Researcher: Which surface does this minibinder cover on its target, the protein component of ribonuclease P from a Terrabacteria-group bacterium?

Target: MLPKHNRLRRSRDFSAVYRQGRKAVSAHLVVRVWALPAQSGPAGDRPAGPSPHNASQPGPQIGIVVSLKVHKRAVVRNRLKRRVRAALRTLLPRLHPALWVVINLRPEATQCEYGEFLRELEQLFTTLEVLHGHS

Starting binder: SDEEVKEFANILKPVIEEETGKKVISIELLKEEPDPDDPDEIVYTFLFTVADENGVEEYEVQIFAYQ

A model of the two together, with the target as the first chain:
């Protein structure tokens, strides 16, 4: 679905996005993003976020979290995962390349289709100012 | 790994408390399994039990992480 190099990897990377990132909320999604600062100042102790070492890798790194009430069936979770990943794949070329993203699907998202995920993601990414090129 | 599981649980606790408006009273790892489409991706499935004055609810929370 998403290319492997566009997937957020480690729990500490998720932690950094939750701790450091900016948040926007829609009816069905919560999006958090963390971008490398526009300039690299003198080195701090360590870069905790997106780094220049990944500058040769295409695109942002994205993690997905799905929250559902237990009554919901597992097929619903898999369907939602596929739909949101398809929408993210459509938007990948427009996202800033040095970006870590965590997408939380809210429990209300059980009936969301691809088109609704696409519109909400685009709106949230626009609000967070992480799309480049055309708007 | 056990460190990854603990860190994800700690990260998600305040997230789920904010999402539900309720206190997390327990977190249980239900599954840790590779994604069938990508063996290098691990799927963690947690059971979160939350409560307020009106009762208890349970949420399954999945994280799709790359190892």
């Amino acid at each position: 679905m998403l290319p492997k190099h566009n997937r957020l990897r480690r729990s500490r990377d998720f932690s950094a996005v939750y701790r450091q990132g900016r948040k926007a909320v829609s009816a069905h999604l919560v999006v958090r993003v963390w971008a490398l600062p526009a300039q690299s100042g003198p080195a701090g102790d360590r870069p905790a976020g997106p780094s220049p070492h990944n500058a040769s890798q295409p695109g942002p790194q994205i993690g997905i979290v799905v929250s559902l009430k237990v009554h919901k069936r597992a097929v619903v979770r898999n369907r939602l995962k596929r739909r949101v990943r398809a929408a993210l794949r459509t938007l990948l070329p427009r996202l800033h390349p040095a970006l870590w993203v965590v997408i939380n699907l809210r429990p209300e998202a059980t009936q969301c289709e691809y088109g609704e995920f696409l519109r909400e993601l685009e709106q949230l990414f626009t609000t967070l100012e992480v799309l480049h090129g055309h708007s | 790994s056990d460190e990854e599981v603990k860190e994800f649980a700690n990260i998600l606790k305040p997230v789920i408390e904010e999402e539900t408006g309720k206190k997390v009273i327990s977190i249980e790892l239900l599954k840790e399994e590779p994604d069938p489409d990508d063996p290098d991706e691990i799927v963690y499935t947690f059971l979160f039990t939350v409560a307020d004055e009106n009762g208890v609810e349970e949420y399954e929370v999945q994280i799709f992480a790359y190892q």

Modeller: The binder's third strand pairs with the target strand running from I64 to K69, while its first helix lies against target S11, F14 and Y18. Acidic binder residues meet the surrounding lysines and arginines. All structures and outcomes here are a model's predictions, plausible but untested.

Researcher: What happens with E to D at position 7 and D to P at position 38?

Modeller: The pair is predicted to be neutral and is not kept. The shorter D7 still hydrogen-bonds to target S11 but no longer reaches R12. P38 trades a salt bridge with target R7 for contact with M1.

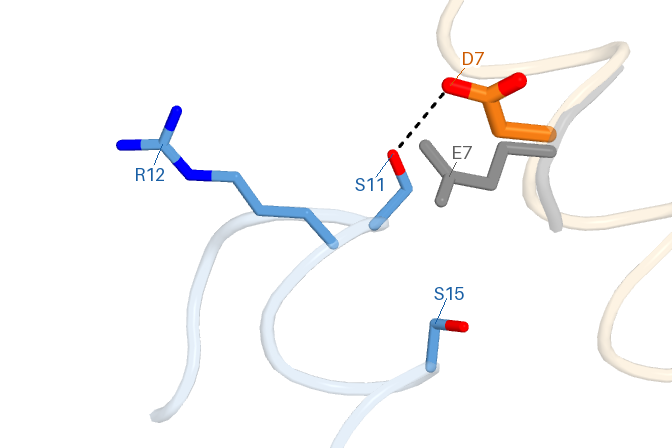
E to D at position 7 near target S11, R12 and S15, with the old side chain gray, the new one orange and target residues blue. These views use one predicted model apiece and draw its polar contacts as dashes; a bond that most other predictions lack is treated as absent in the text.

Researcher: And E to P at position 18 with Y to A at position 59?

Modeller: This variant is predicted to impair binding severely. Proline, a poor fit within helices, gives up salt bridges to target K23 and R32. Alanine loses the tyrosine's packing on target K69 and P107, and the neighbouring backbone bond to V70 goes too. Either mutation could be responsible.

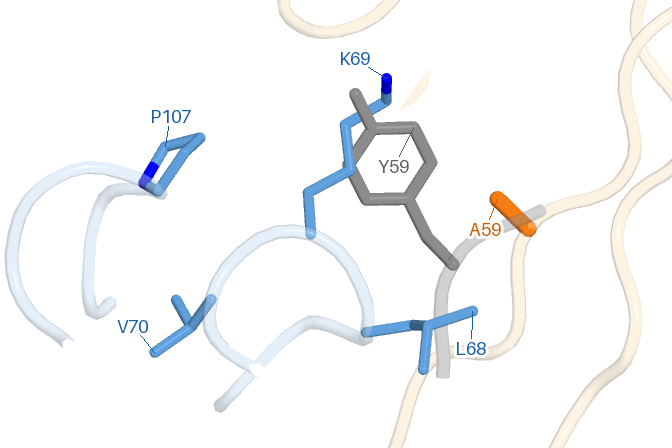
Y to A at position 59, beside target L68, K69, V70 and P107.

Researcher: What about I to L at position 63 alone?

Modeller: It is predicted to be harmless, but brings no gain, so isoleucine stays. Both similarly sized hydrophobic side chains rest on target F14 and V65.

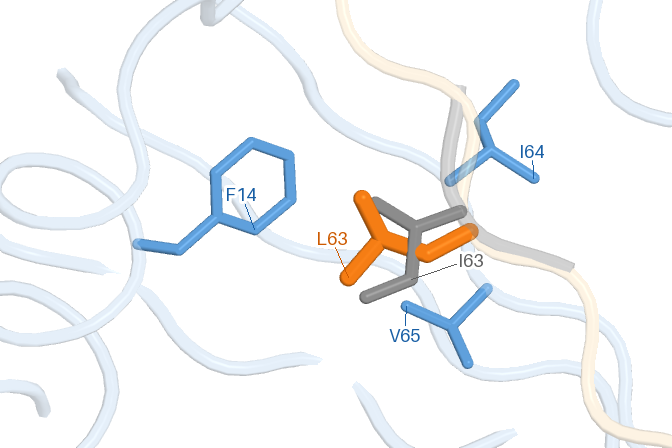
I to L at position 63, with target F14, I64 and V65.

Researcher: How about P to N at position 34 and E to Q at position 58?

Modeller: Together they are predicted to improve binding, giving the best design so far. The contacts don't show why: position 34 has no lasting target contact either way, and Q58 keeps the glutamate's backbone bond and packing with target V70.

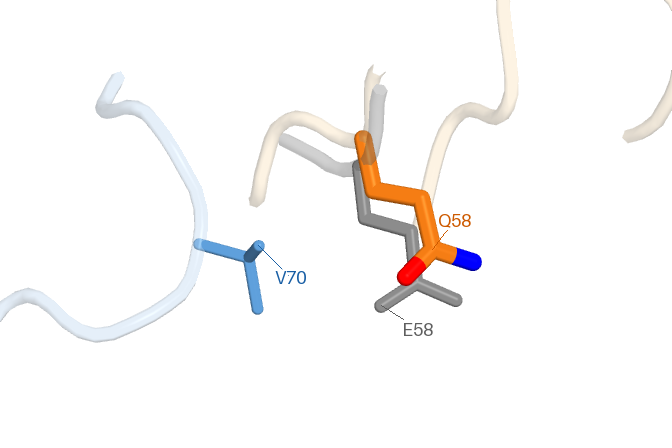
E to Q at position 58, next to target V70.

Researcher: From there, E to K at position 41 and Y to W at position 59?

Modeller: The prediction is strongly deleterious. Binder E41 bridges target K81 and R85, whereas lysine brings a positive charge close to R85. Tryptophan keeps target L68 and K69 but exchanges P107 for S67. Repulsion and altered packing may both contribute.

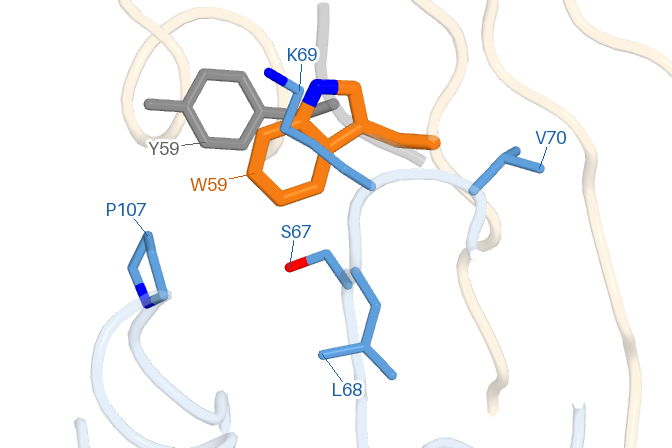
Y to W at position 59, among target S67, L68, K69, V70 and P107.

Researcher: What of I to S at position 11 with V to Y at position 61?

Modeller: They are predicted to be very harmful. Small, polar serine retains target S15 but loses the aromatic F14 and Y18. Y61 still touches target S67, yet binder contacts with K69 and V70 vanish, perhaps because its bulk displaces the strand.

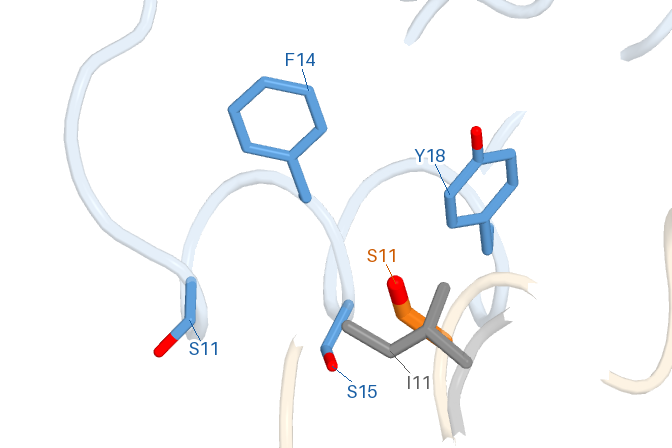
I to S at position 11, facing target S11, F14, S15 and Y18.

Researcher: And I to V at position 16 with E to L at position 41?

Modeller: This variant is predicted to impair binding. Binder I16 only grazes target S67, so valine has little contact to lose. Uncharged L41 cannot bridge target K81 and R85, the likelier cost, although binder D37 picks up K81.

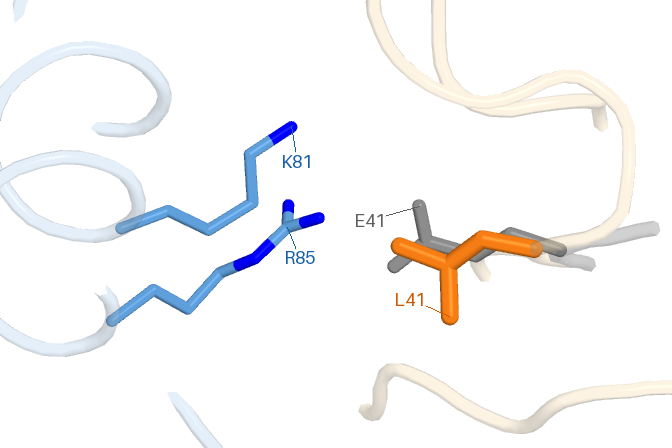
E to L at position 41, near target K81 and R85.

Researcher: Suppose we take E to N at position 19 and D to N at position 40?

Modeller: The predicted effect is neutral, and neither is adopted. N19 loses a hydrogen bond to target S67 and packing on P107, while N40 loses the salt bridge to K4. Binder D37 and E41 find new partners in target K81 and R7, which may compensate.

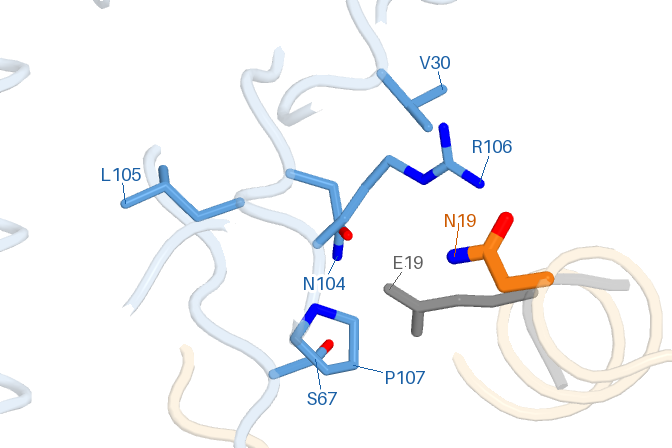
E to N at position 19, with target V30, S67, N104, L105, R106 and P107.

Researcher: What about V to M at position 15 and I to T at position 27?

Modeller: These are predicted to be beneficial, and the variant becomes the best design so far. The longer methionine keeps target Y18 and also reaches N104, while binder E19 gains a salt bridge to R106. Position 27 stays clear of the target, making methionine the more plausible cause, though it is not isolated.

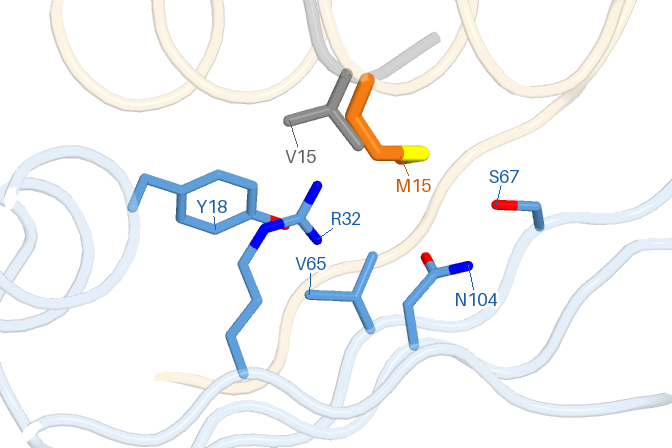
V to M at position 15, near target Y18, R32, V65, S67 and N104.

Researcher: Then E to Q at position 4 with Y to P at position 59?

Modeller: Binding is predicted to be badly impaired. The model cannot place this binder reliably, so its new contacts are unknown. Beforehand, binder E4 touches target S11, and Y59 rests on K69 and P107. Proline removes that ring and plausibly distorts the pairing strand.

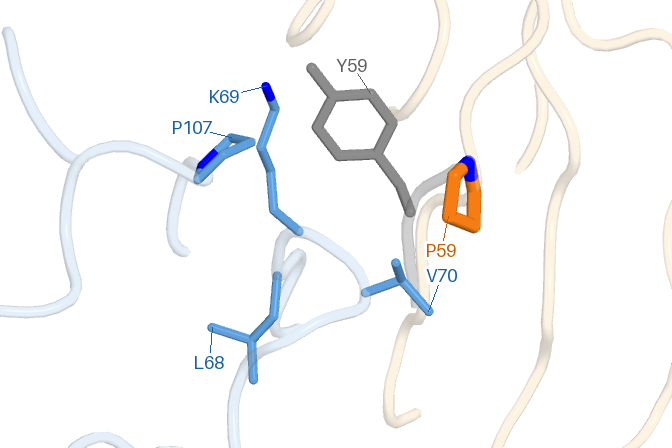
Y to P at position 59, laid onto the earlier design's pose beside target L68, K69, V70 and P107.

Researcher: And E to D at position 7 with V to A at position 61?

Modeller: That combination is predicted to be highly deleterious. D7 holds target S11 but loses R12 and S15, and alanine only brushes V66 and S67, where valine sits against S67. The earlier variant with D7 was neutral, which casts suspicion on alanine or on the combination.

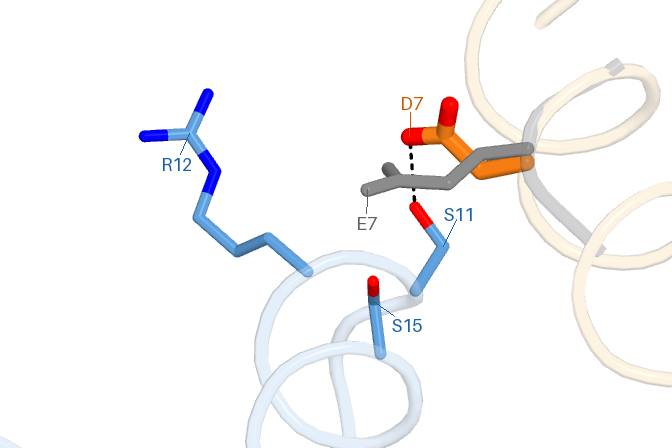
E to D at position 7, alongside target S11, R12 and S15.

Researcher: How does Y to L at position 59 fare with I to L at position 63?

Modeller: A large loss of binding is predicted. L63 keeps target F14 and V65 and was harmless alone in the starting design, so L59 is the likelier cause. It touches target K69 but misses P107, as tryptophan does.

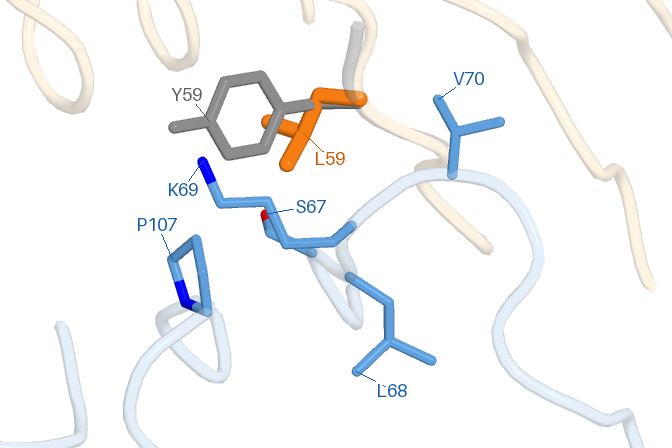
Y to L at position 59, with target S67, L68, K69, V70 and P107.

Researcher: What about Y to I at position 66?

Modeller: The mutation is predicted to be neutral and is left out. Isoleucine still lies against target R7 and R9 and adds K4. Its backbone bond to R9 is gone, but binder Q67 forms one instead.

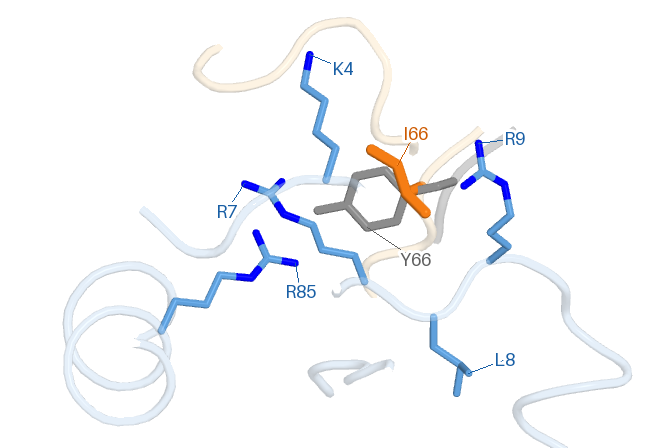
Y to I at position 66, among target K4, R7, L8, R9 and R85.

Researcher: And V to A at position 61 by itself?

Modeller: It is predicted to be harmful, though less so than with D7. Alanine hardly reaches target S67, and binder M15 shifts from target N104 to R32. Valine, which suits strands well, probably fills this space better.

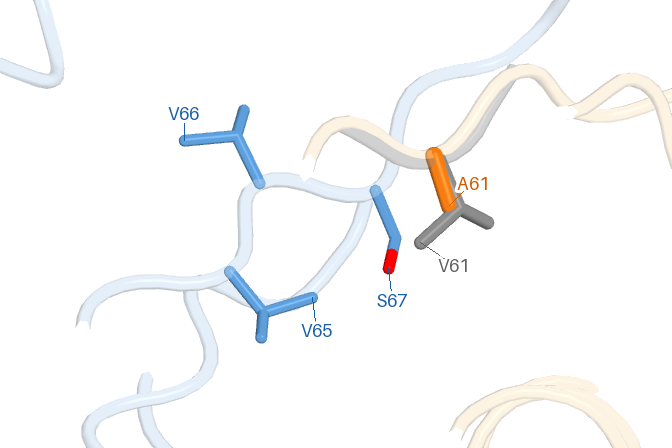
V to A at position 61, beside target V65, V66 and S67.

Researcher: What happens with D to G at position 38 and E to V at position 60?

Modeller: No real change in binding is predicted, so the pair is set aside. V60 keeps the backbone bond to target L68 and adds packing on V70 and R77. Glycine gives up the salt bridge to target R7 and most contact with M1.

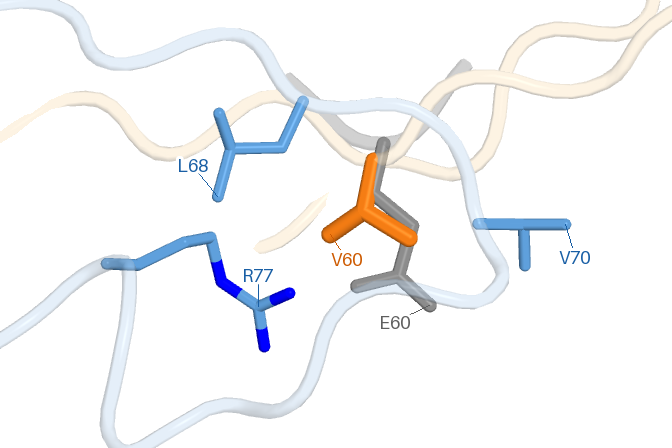
E to V at position 60, near target L68, V70 and R77.

Researcher: And E to V at position 60 alone?

Modeller: This is predicted to be helpful and becomes the best design so far. Valine again nestles against target V70 and R77, giving hydrophobic contact that glutamate lacks here. Binder D38 remains, which suggests that glycine cancelled the benefit in the previous variant.

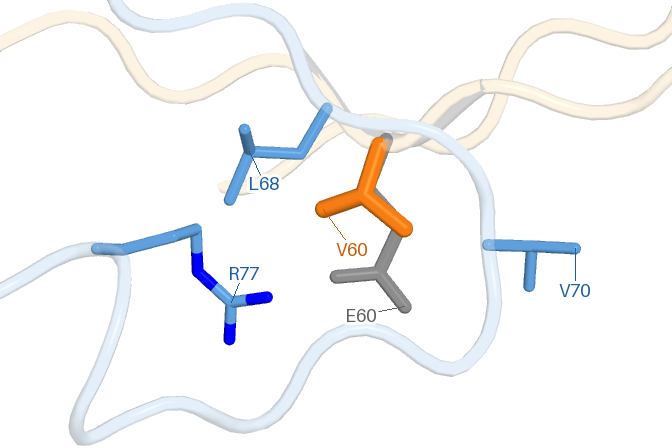
E to V at position 60, with target L68, V70 and R77.

Researcher: On that design, Y to F at position 66?

Modeller: It is predicted to be deleterious. Phenylalanine keeps target R7 and R9 and adds K4, but loses the backbone bond to R9 and the hydrogen bond tyrosine now makes to R85. The missing hydroxyl may matter in this design, but isoleucine was tolerated earlier without one, so that explanation is incomplete.

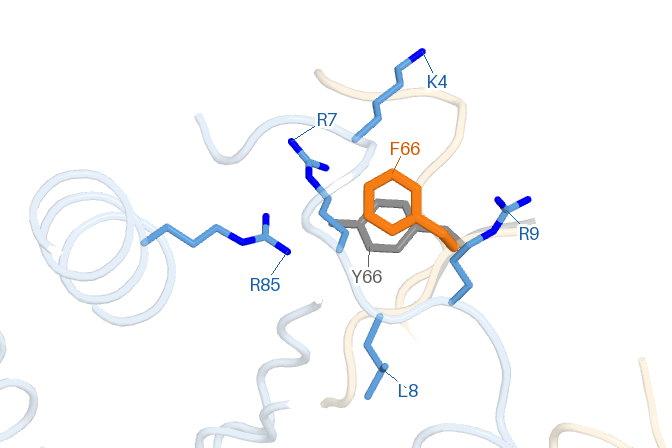
Y to F at position 66, among target K4, R7, L8, R9 and R85.

Researcher: What about D to E at position 37?

Modeller: The prediction is neutral, and aspartate stays. Either acid in this binder loop merely skims target M1.

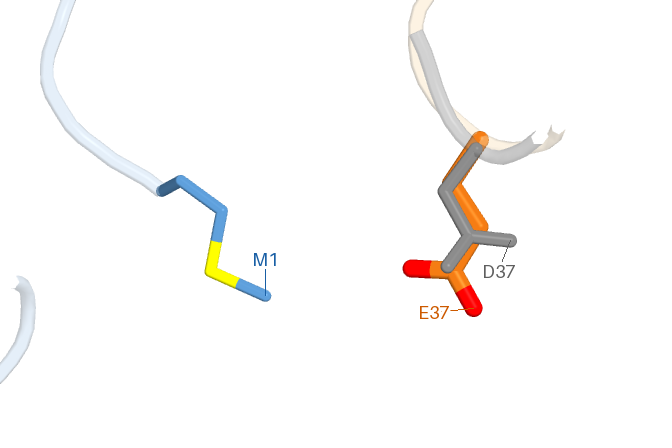
D to E at position 37, next to target M1.

Researcher: Which design is best overall?

Modeller: The one carrying M15, T27, N34, Q58 and V60. It is predicted to bind far better than the start, with a confidently modelled interface.

Final binder: SDEEVKEFANILKPMIEEETGKKVISTELLKEENDPDDPDEIVYTFLFTVADENGVEQYVVQIFAYQ

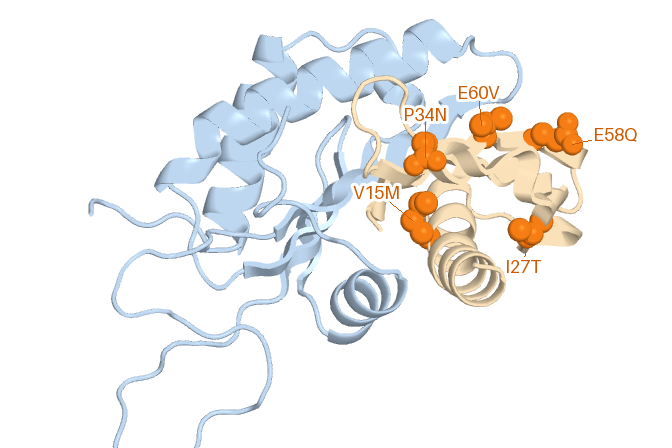
The final complex, with the target pale blue, the binder pale orange and side chains that differ from the start as orange spheres.

Researcher: So what does this target want from a binder?

Modeller: The predictions favor a strand paired through binder positions 58, 60, 62 and 64, with tyrosine at 59 across target K69 and P107, valines at 60 and 61, and isoleucine or leucine at 63. They favor keeping tyrosine over phenylalanine at 66. On the helix, hydrophobic I11 and M15 suit target Y18, and acids at 18, 38 and 41 complement the basic rim, though those preferences come from paired mutations.

They argue against alanine at 61 and, with the same caveat about pairs, against replacing Y59, removing or reversing the charge at 41, or putting proline into the helix or pairing strand.